# Mutating a minibinder against a bacterial DUF167 domain-containing protein

Target sequence: MKITIRVKPGAKKDFLERMSDGTFVVKVRAKAEDGKANEAVRELIADEFKISKSRIKILSPRSRIKIVEIE

Starting binder sequence: NPEDEEFLKEMKEHKDKFAEYVKNGNKQGAIEELAYMMERAIEIAPKKEKYIVNKFESIAESVLDNKGTVESMMKALDDIIKIVLQ

Co-folded model of the target and the binder:
Amino acid sequence: MKITIRVKPGAKKDFLERMSDGTFVVKVRAKAEDGKANEAVRELIADEFKISKSRIKILSPRSRIKIVEIE
Amino acid sequence: NPEDEEFLKEMKEHKDKFAEYVKNGNKQGAIEELAYMMERAIEIAPKKEKYIVNKFESIAESVLDNKGTVESMMKALDDIIKIVLQ
């Protein structure tokens, strides 16, 4: 299963929002595209889907528009 | 050169798929095609990675925000391809 995530930096808290078009917005405190932003994305997706972080692959880690694969 | 010709052929195929996804309102398909083209462009011109990523993100944001036209997005893709091959 593949999902599209839009990462927005500079938030007061890390949180995830499911959009009506089936995409997700992840707001992070960290700067986008560093290791902390990608780890925040992984943690938020794991919590949202109630799955292990090991099942989550970020296919476009360098972009703020991420495709995430859940295995 | 043959590498450039193969790149152009591949990009045309994926540009056409992207345009179809946008016209059909298929955001997931459109973003997947953009991501594929972005990775191919980085492979061809790795020293231009920051430029390539920035430009593909802008097109993706237009798709997600329902902004722009298929024509303006296709022109933006063509402009990226020209820079990649410079």

All structures and binding effects described here are predicted by computation rather than measured in a laboratory.

## Step 1: E61->D

Does E61->D make the binder stick better to the target? Yes, it improves predicted binding over the starting design.

On binder helix 3, E61 lies against target R6 and forms a salt bridge with target R64. D61 bridges both arginines, which suggests that the shorter side chain places its charge better between them. Binder I31 loses contact with target I65. D61 is carried forward into the parent sequence, the best design so far, on which each step builds.

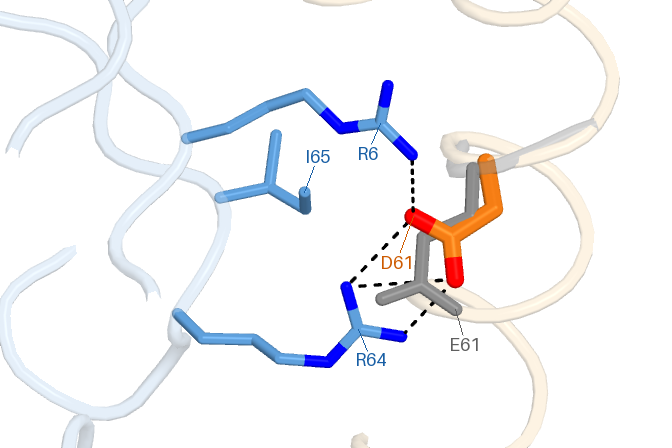
E61->D beside target R6, R64 and I65, with the old side chain gray, the new one orange and target residues blue. In every panel, a dashed line is a polar contact in that particular model; a bond that most other predictions lack is treated as absent in the text.

## Step 2: Q28->W

Does Q28->W make the binder–target association less stable? Yes, the modelled association becomes far less stable.

Q28, on binder helix 2, touches target I3 and hydrogen-bonds to both the backbone and side chain of target T4. Tryptophan contacts target I3, T4 and G22 and bonds to the backbone of target D21. However, the T4 hydrogen bonds disappear, as does the salt bridge from binder E39 to target R62. Extra bulk apparently cannot replace an amide matched to this strand, and Q28 stays.

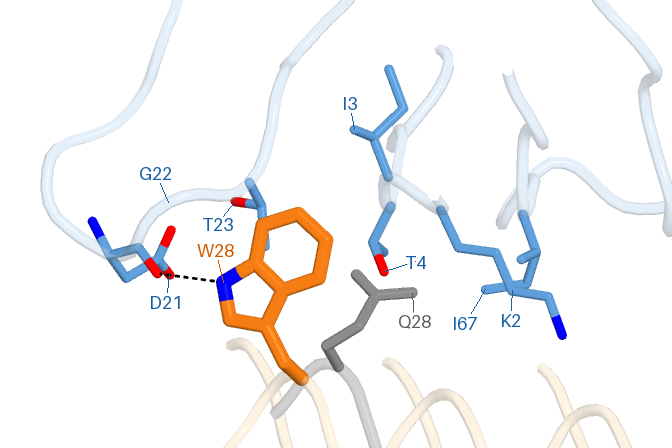
Q28->W among target residues including I3, T4, D21 and G22.

## Step 3: A35->H/Y51->W

Does A35->H/Y51->W gain or lose affinity compared with the parent sequence? It gains predicted affinity.

Binder A35 only grazes target I67, whereas histidine reaches target L59, S60 and I67 and hydrogen-bonds to the L59 backbone. Binder position 51 has no lasting target contact before or after. Elsewhere, binder E57 picks up target I65, and binder E32 leaves target I67. Histidine filling unused space is the likelier explanation, but neither mutation is tested alone. Both join the parent sequence.

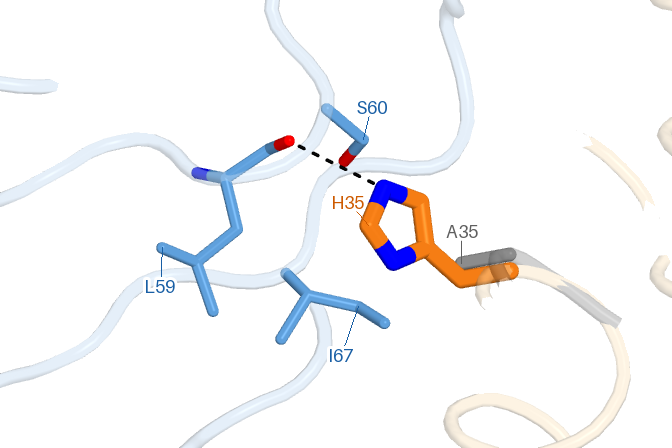
A35->H with target L59, S60 and I67.

## Step 4: I31->V

Does I31->V tighten the binder's hold? No, predicted binding stays roughly where it was.

On binder helix 2, valine meets target T4 and I67 just as isoleucine does, so a slightly smaller branched hydrophobic residue seems sufficient. Binder L64 gains contact with target T4, while binder H35 loses its packing against target L59. The parent sequence keeps I31.

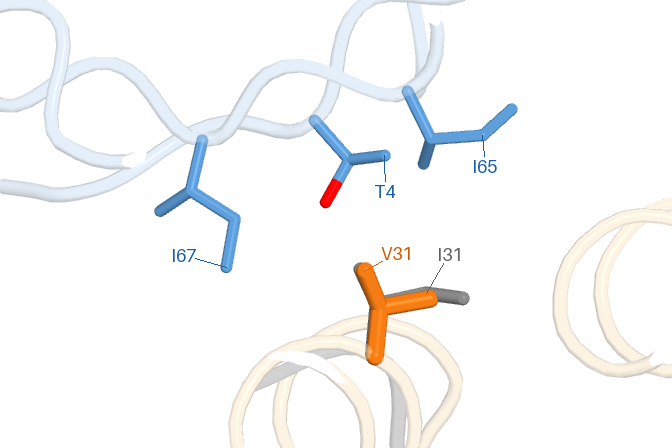
I31->V with target T4, I65 and I67.

## Step 5: E57->Y/L64->Q

Does E57->Y/L64->Q destabilize the association? Yes, the complex is predicted to be far less stable.

On binder helix 3, E57 hydrogen-bonds to target S63 and the R64 backbone, pairs with the charge of R64 and touches target I65. Binder L64 rests against target R6 and I65. The variant cannot be placed reliably on the target, so its contacts are unknown. Losing the acid, the hydrophobic side chain or both could be responsible. Neither mutation is kept.

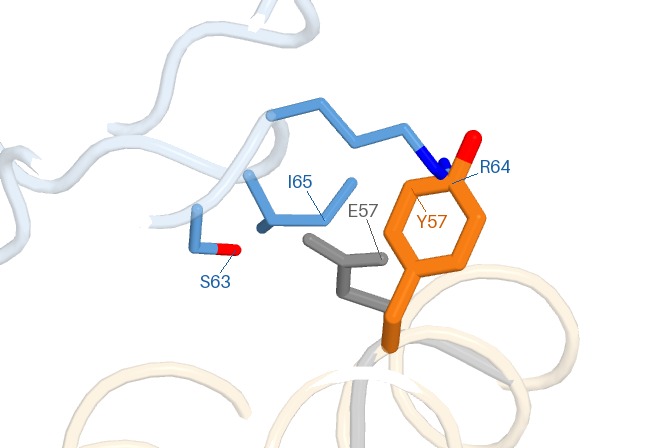
E57->Y laid onto the parent sequence's pose, with target S63, R64 and I65.

## Step 6: E57->D

Is affinity gained or lost with E57->D? Neither; computed affinity is about the same.

Aspartate keeps the hydrogen bonds to target S63 and the R64 backbone, but gives up the salt bridge and the contact with target I65. Binder H35 gains hydrogen bonds to target S63 and the I65 backbone, and binder I31 reaches I65. Meanwhile, binder K27 and Q28 lose some contact with target D21, I3 and T4. These shifts may offset one another. E57 stays.

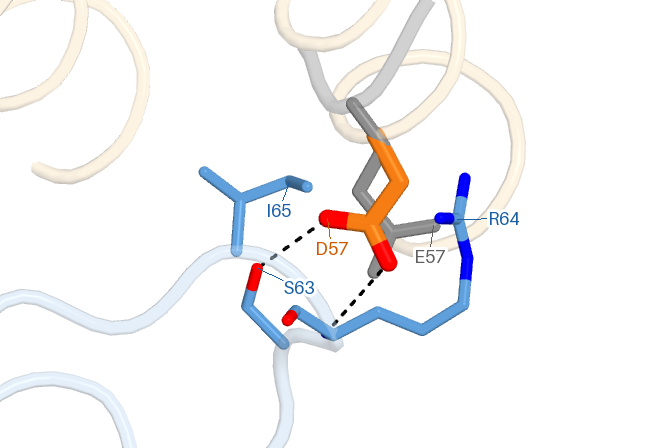
E57->D with target S63, R64 and I65.

## Step 7: L64->N

Does L64->N help the binder stick? No, it makes predicted binding far worse.

Binder L64 lies against target R6 and I65, and with asparagine there, no dependable binding arrangement emerges. The two side chains are broadly similar in shape, but asparagine is polar, so the loss of nonpolar surface is a plausible cause. The mutation is dropped.

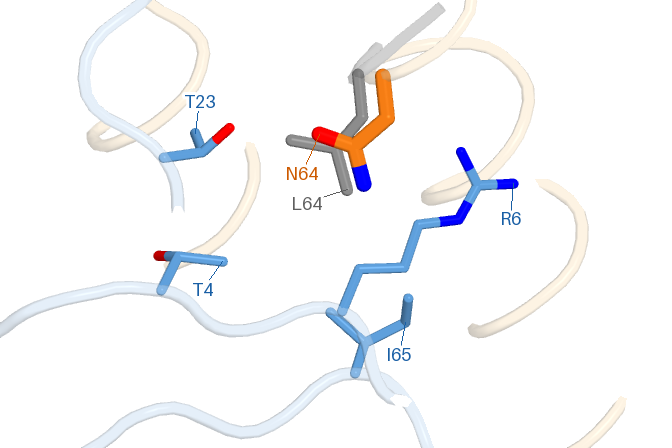
L64->N with target T4, R6, T23 and I65.

## Step 8: E49->G/L64->M

Is the association less stable with E49->G/L64->M? Yes, its predicted stability falls.

Glycine removes binder E49's packing and salt bridge with target R62, and may also loosen helix 3. Binder M64 keeps leucine's partners and adds target T4 and T23. Binder I31, E32 and H35 gain contacts, while K27 and Q28 lose some. The cost cannot be assigned to either mutation alone, and both are discarded.

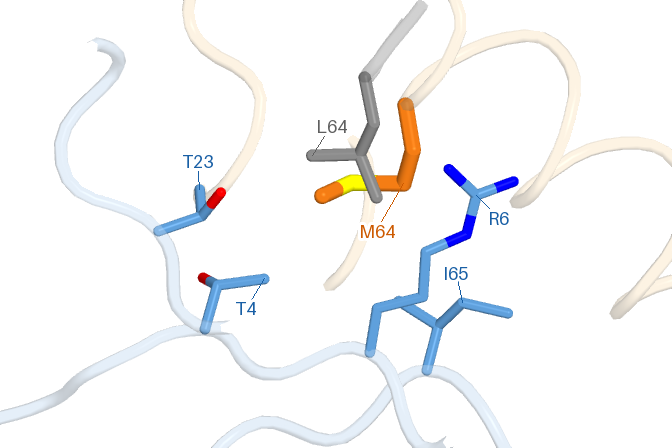
L64->M with target T4, R6, T23 and I65.

## Step 9: D61->S

Does D61->S gain or lose affinity? It loses a great deal of predicted affinity.

Binder D61's salt bridges to target R6 and R64 give way to a hydrogen bond with R6. Among other shifts, binder E57 loses its hydrogen bond to target S63. Since glutamate and aspartate both serve here, with aspartate ahead, this position appears to reward a well-placed negative charge, which serine lacks. D61 remains.

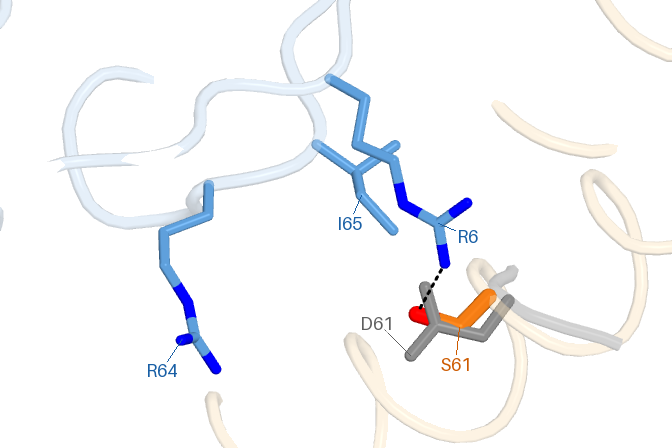
D61->S with target R6, R64 and I65.

## Step 10: I31->E

Does I31->E improve binding? No, modelled binding gets worse.

Binder I31 touches target T4 and I67, but glutamate retains only T4. Valine keeps both and is tolerated, which suggests that target I67 prefers a nonpolar neighbor to a charged one. The parent sequence is unchanged.

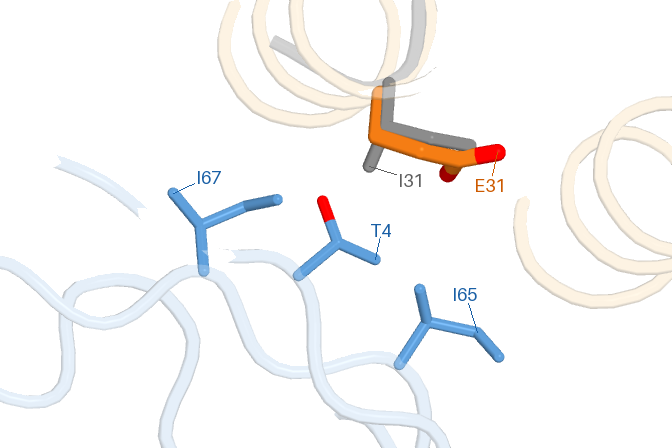
I31->E with target T4, I65 and I67.

## Step 11: L64->F

Does L64->F make the complex less stable? Yes, its computed stability drops sharply.

Binder F64 keeps target R6 and I65 and adds target T4 and T23, while binder H35 loses its packing against target L59. These contacts do not explain so large a loss. Taken with the asparagine result, it suggests that shape matters here as well as hydrophobicity. L64 stays.

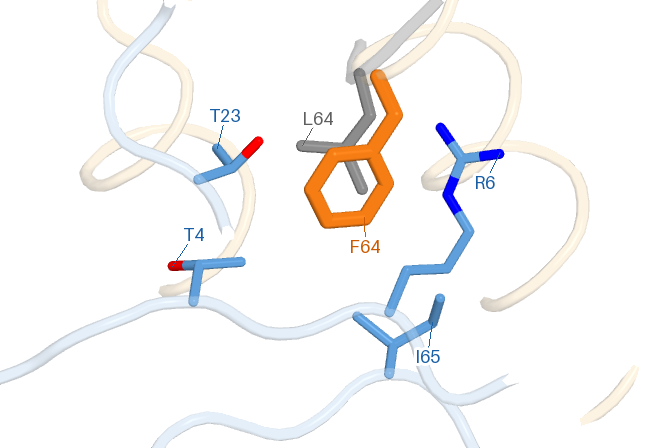
L64->F with target T4, R6, T23 and I65.

## Step 12: E49->W

Does E49->W raise or lower affinity relative to the parent sequence? It raises predicted affinity.

On binder helix 3, tryptophan gives up glutamate's salt bridge with target R62 but still lies against that arginine. Binder E32 also regains target I67. A broad aromatic ring can pair with arginine through stacking and cation–π attraction, which may outweigh an exposed salt bridge. W49 enters the parent sequence.

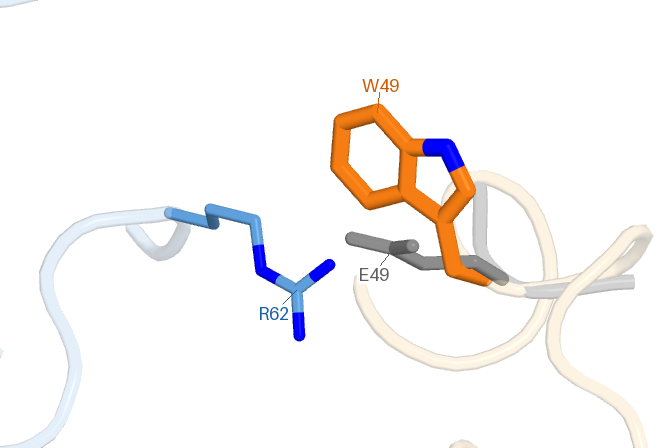
E49->W with target R62.

## Step 13: E33->Q

Does the binder stick better with E33->Q? No, binding is expected to stay much as it was.

Neither residue at binder position 33 makes sustained contact with the target. Nearby, binder Y36 gains a hydrogen bond to target K2, without evident benefit. E33 is retained.

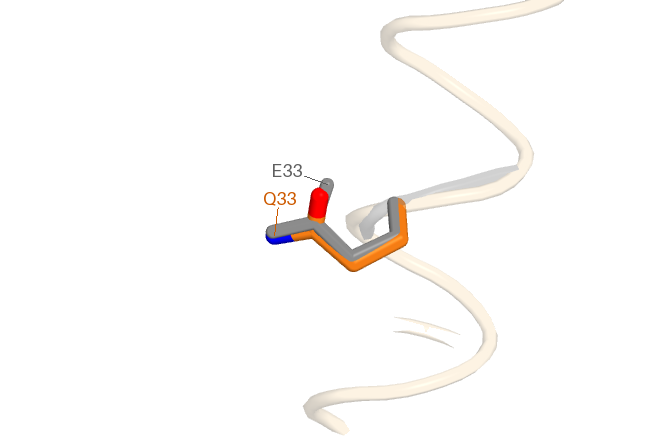
E33->Q, with no target residue close enough to be drawn.

## Step 14: E32->F/A60->I

Does E32->F/A60->I weaken the association? Yes, the modelled association becomes less stable.

Neither larger side chain finds a new partner: binder position 32 still meets target K2 and I67, and binder position 60 still meets target I65. Binder Q28 loses target I3 and its bond to the T4 backbone, and binder E57 loses its packing against target S63. Added bulk may disturb the fit, although the two effects cannot be separated. Neither mutation is kept.

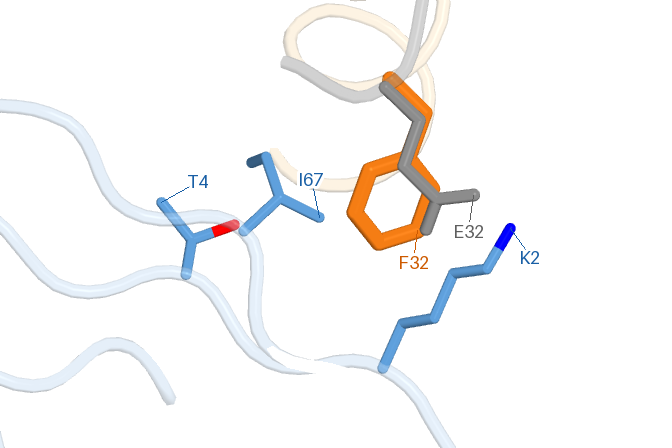
E32->F with target K2, T4 and I67.

## Step 15: D65->S

Does the D65->S variant gain or lose affinity? It is predicted to lose affinity by a wide margin.

D65, on binder helix 3, forms a salt bridge with target R6, which serine hardly reaches. As at binder position 61, a neutral hydroxyl seems a poor substitute for an acid beside this arginine. D65 stays.

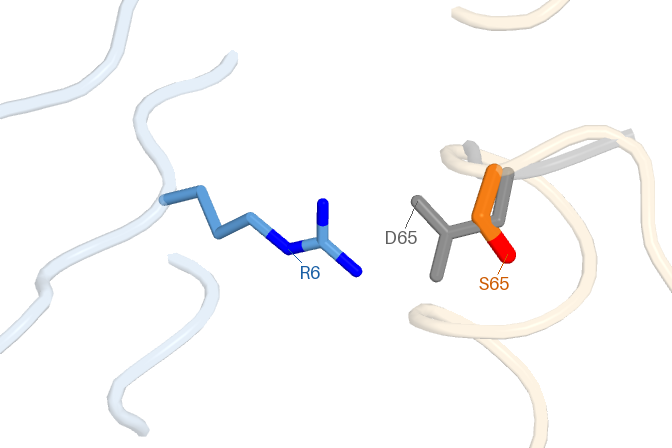
D65->S with target R6.

## Step 16: V53->I

Does V53->I strengthen binding? No, predicted binding is roughly unchanged.

On binder helix 3, valine touches target S63, and isoleucine extends to target R62 as well. Binder L64, however, loses contact with target I65, so the changes may cancel. The parent sequence keeps V53.

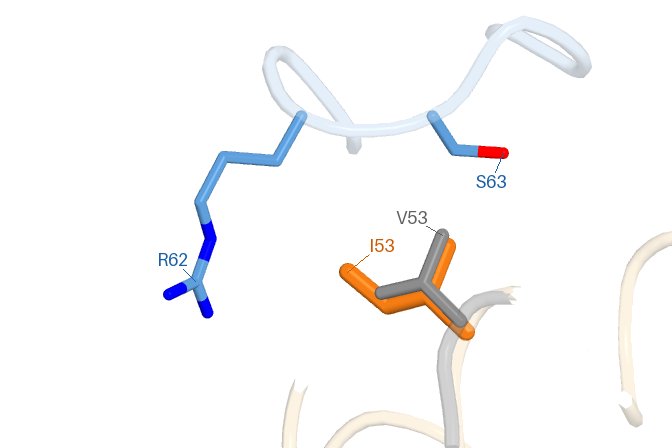
V53->I with target R62 and S63.

## Step 17: K27->Y/W49->Q

Does K27->Y/W49->Q make the association less stable? Yes, predicted stability declines.

On binder helix 2, tyrosine trades lysine's salt bridge with target D21 for contact with target T23. Binder Q49 only brushes target R62, where tryptophan lies against it, and binder E57 loses its packing against target S63. Either mutation could account for the decline, and neither is carried forward.

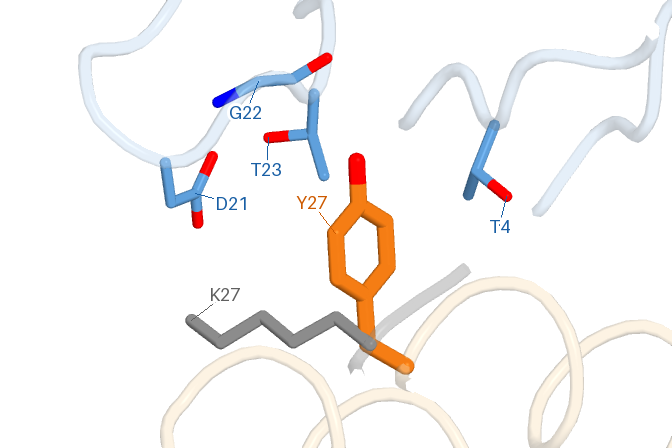
K27->Y with target T4, D21, G22 and T23.

## The final design: A35->H/E49->W/Y51->W/E61->D

The best design combines the mutations from steps 1, 3 and 12. It is predicted to bind far better than the starting design, and its interface is modelled with confidence.

Final binder sequence: NPEDEEFLKEMKEHKDKFAEYVKNGNKQGAIEELHYMMERAIEIAPKKWKWIVNKFESIADSVLDNKGTVESMMKALDDIIKIVLQ

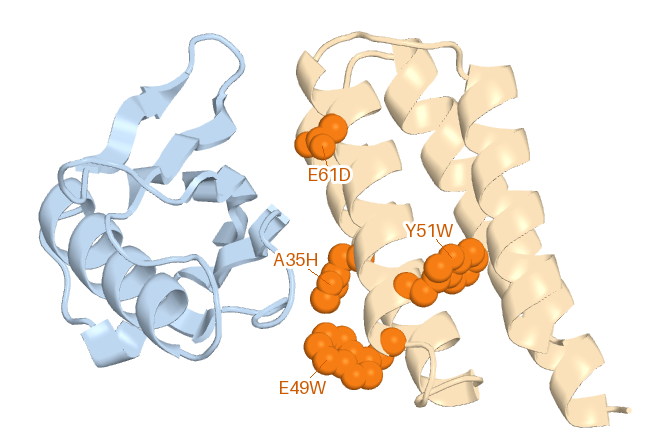
The final complex, with the target pale blue, the binder pale orange and side chains that differ from the start as orange spheres.

## What this target wants from a binder

The predictions favor acids on binder helix 3 facing target R6 and R64. Binder D61 bridges both and D65 bridges R6, and serine at either position is very costly. Binder position 57 accepts either acid, each hydrogen-bonding to target S63 and the R64 backbone. Beside target R62, however, tryptophan is favored over glutamate at binder position 49, while binder E39 supplies a salt bridge.

Against the target's strands, the predictions favor medium-sized aliphatic side chains: leucine at binder position 64, and isoleucine or valine at 31. They also favor binder Q28, whose amide hydrogen-bonds to target T4. Binder H35 against target L59, S60 and I67, and binder K27 against target D21, look useful, though the evidence comes only from paired mutations.

The models argue against asparagine or phenylalanine at binder position 64, glutamate at 31, tryptophan at 28, and enlarging 32 and 60 together. A side chain that touches more of this target does not necessarily improve predicted binding; its charge, shape and hydrogen bonds must suit the site.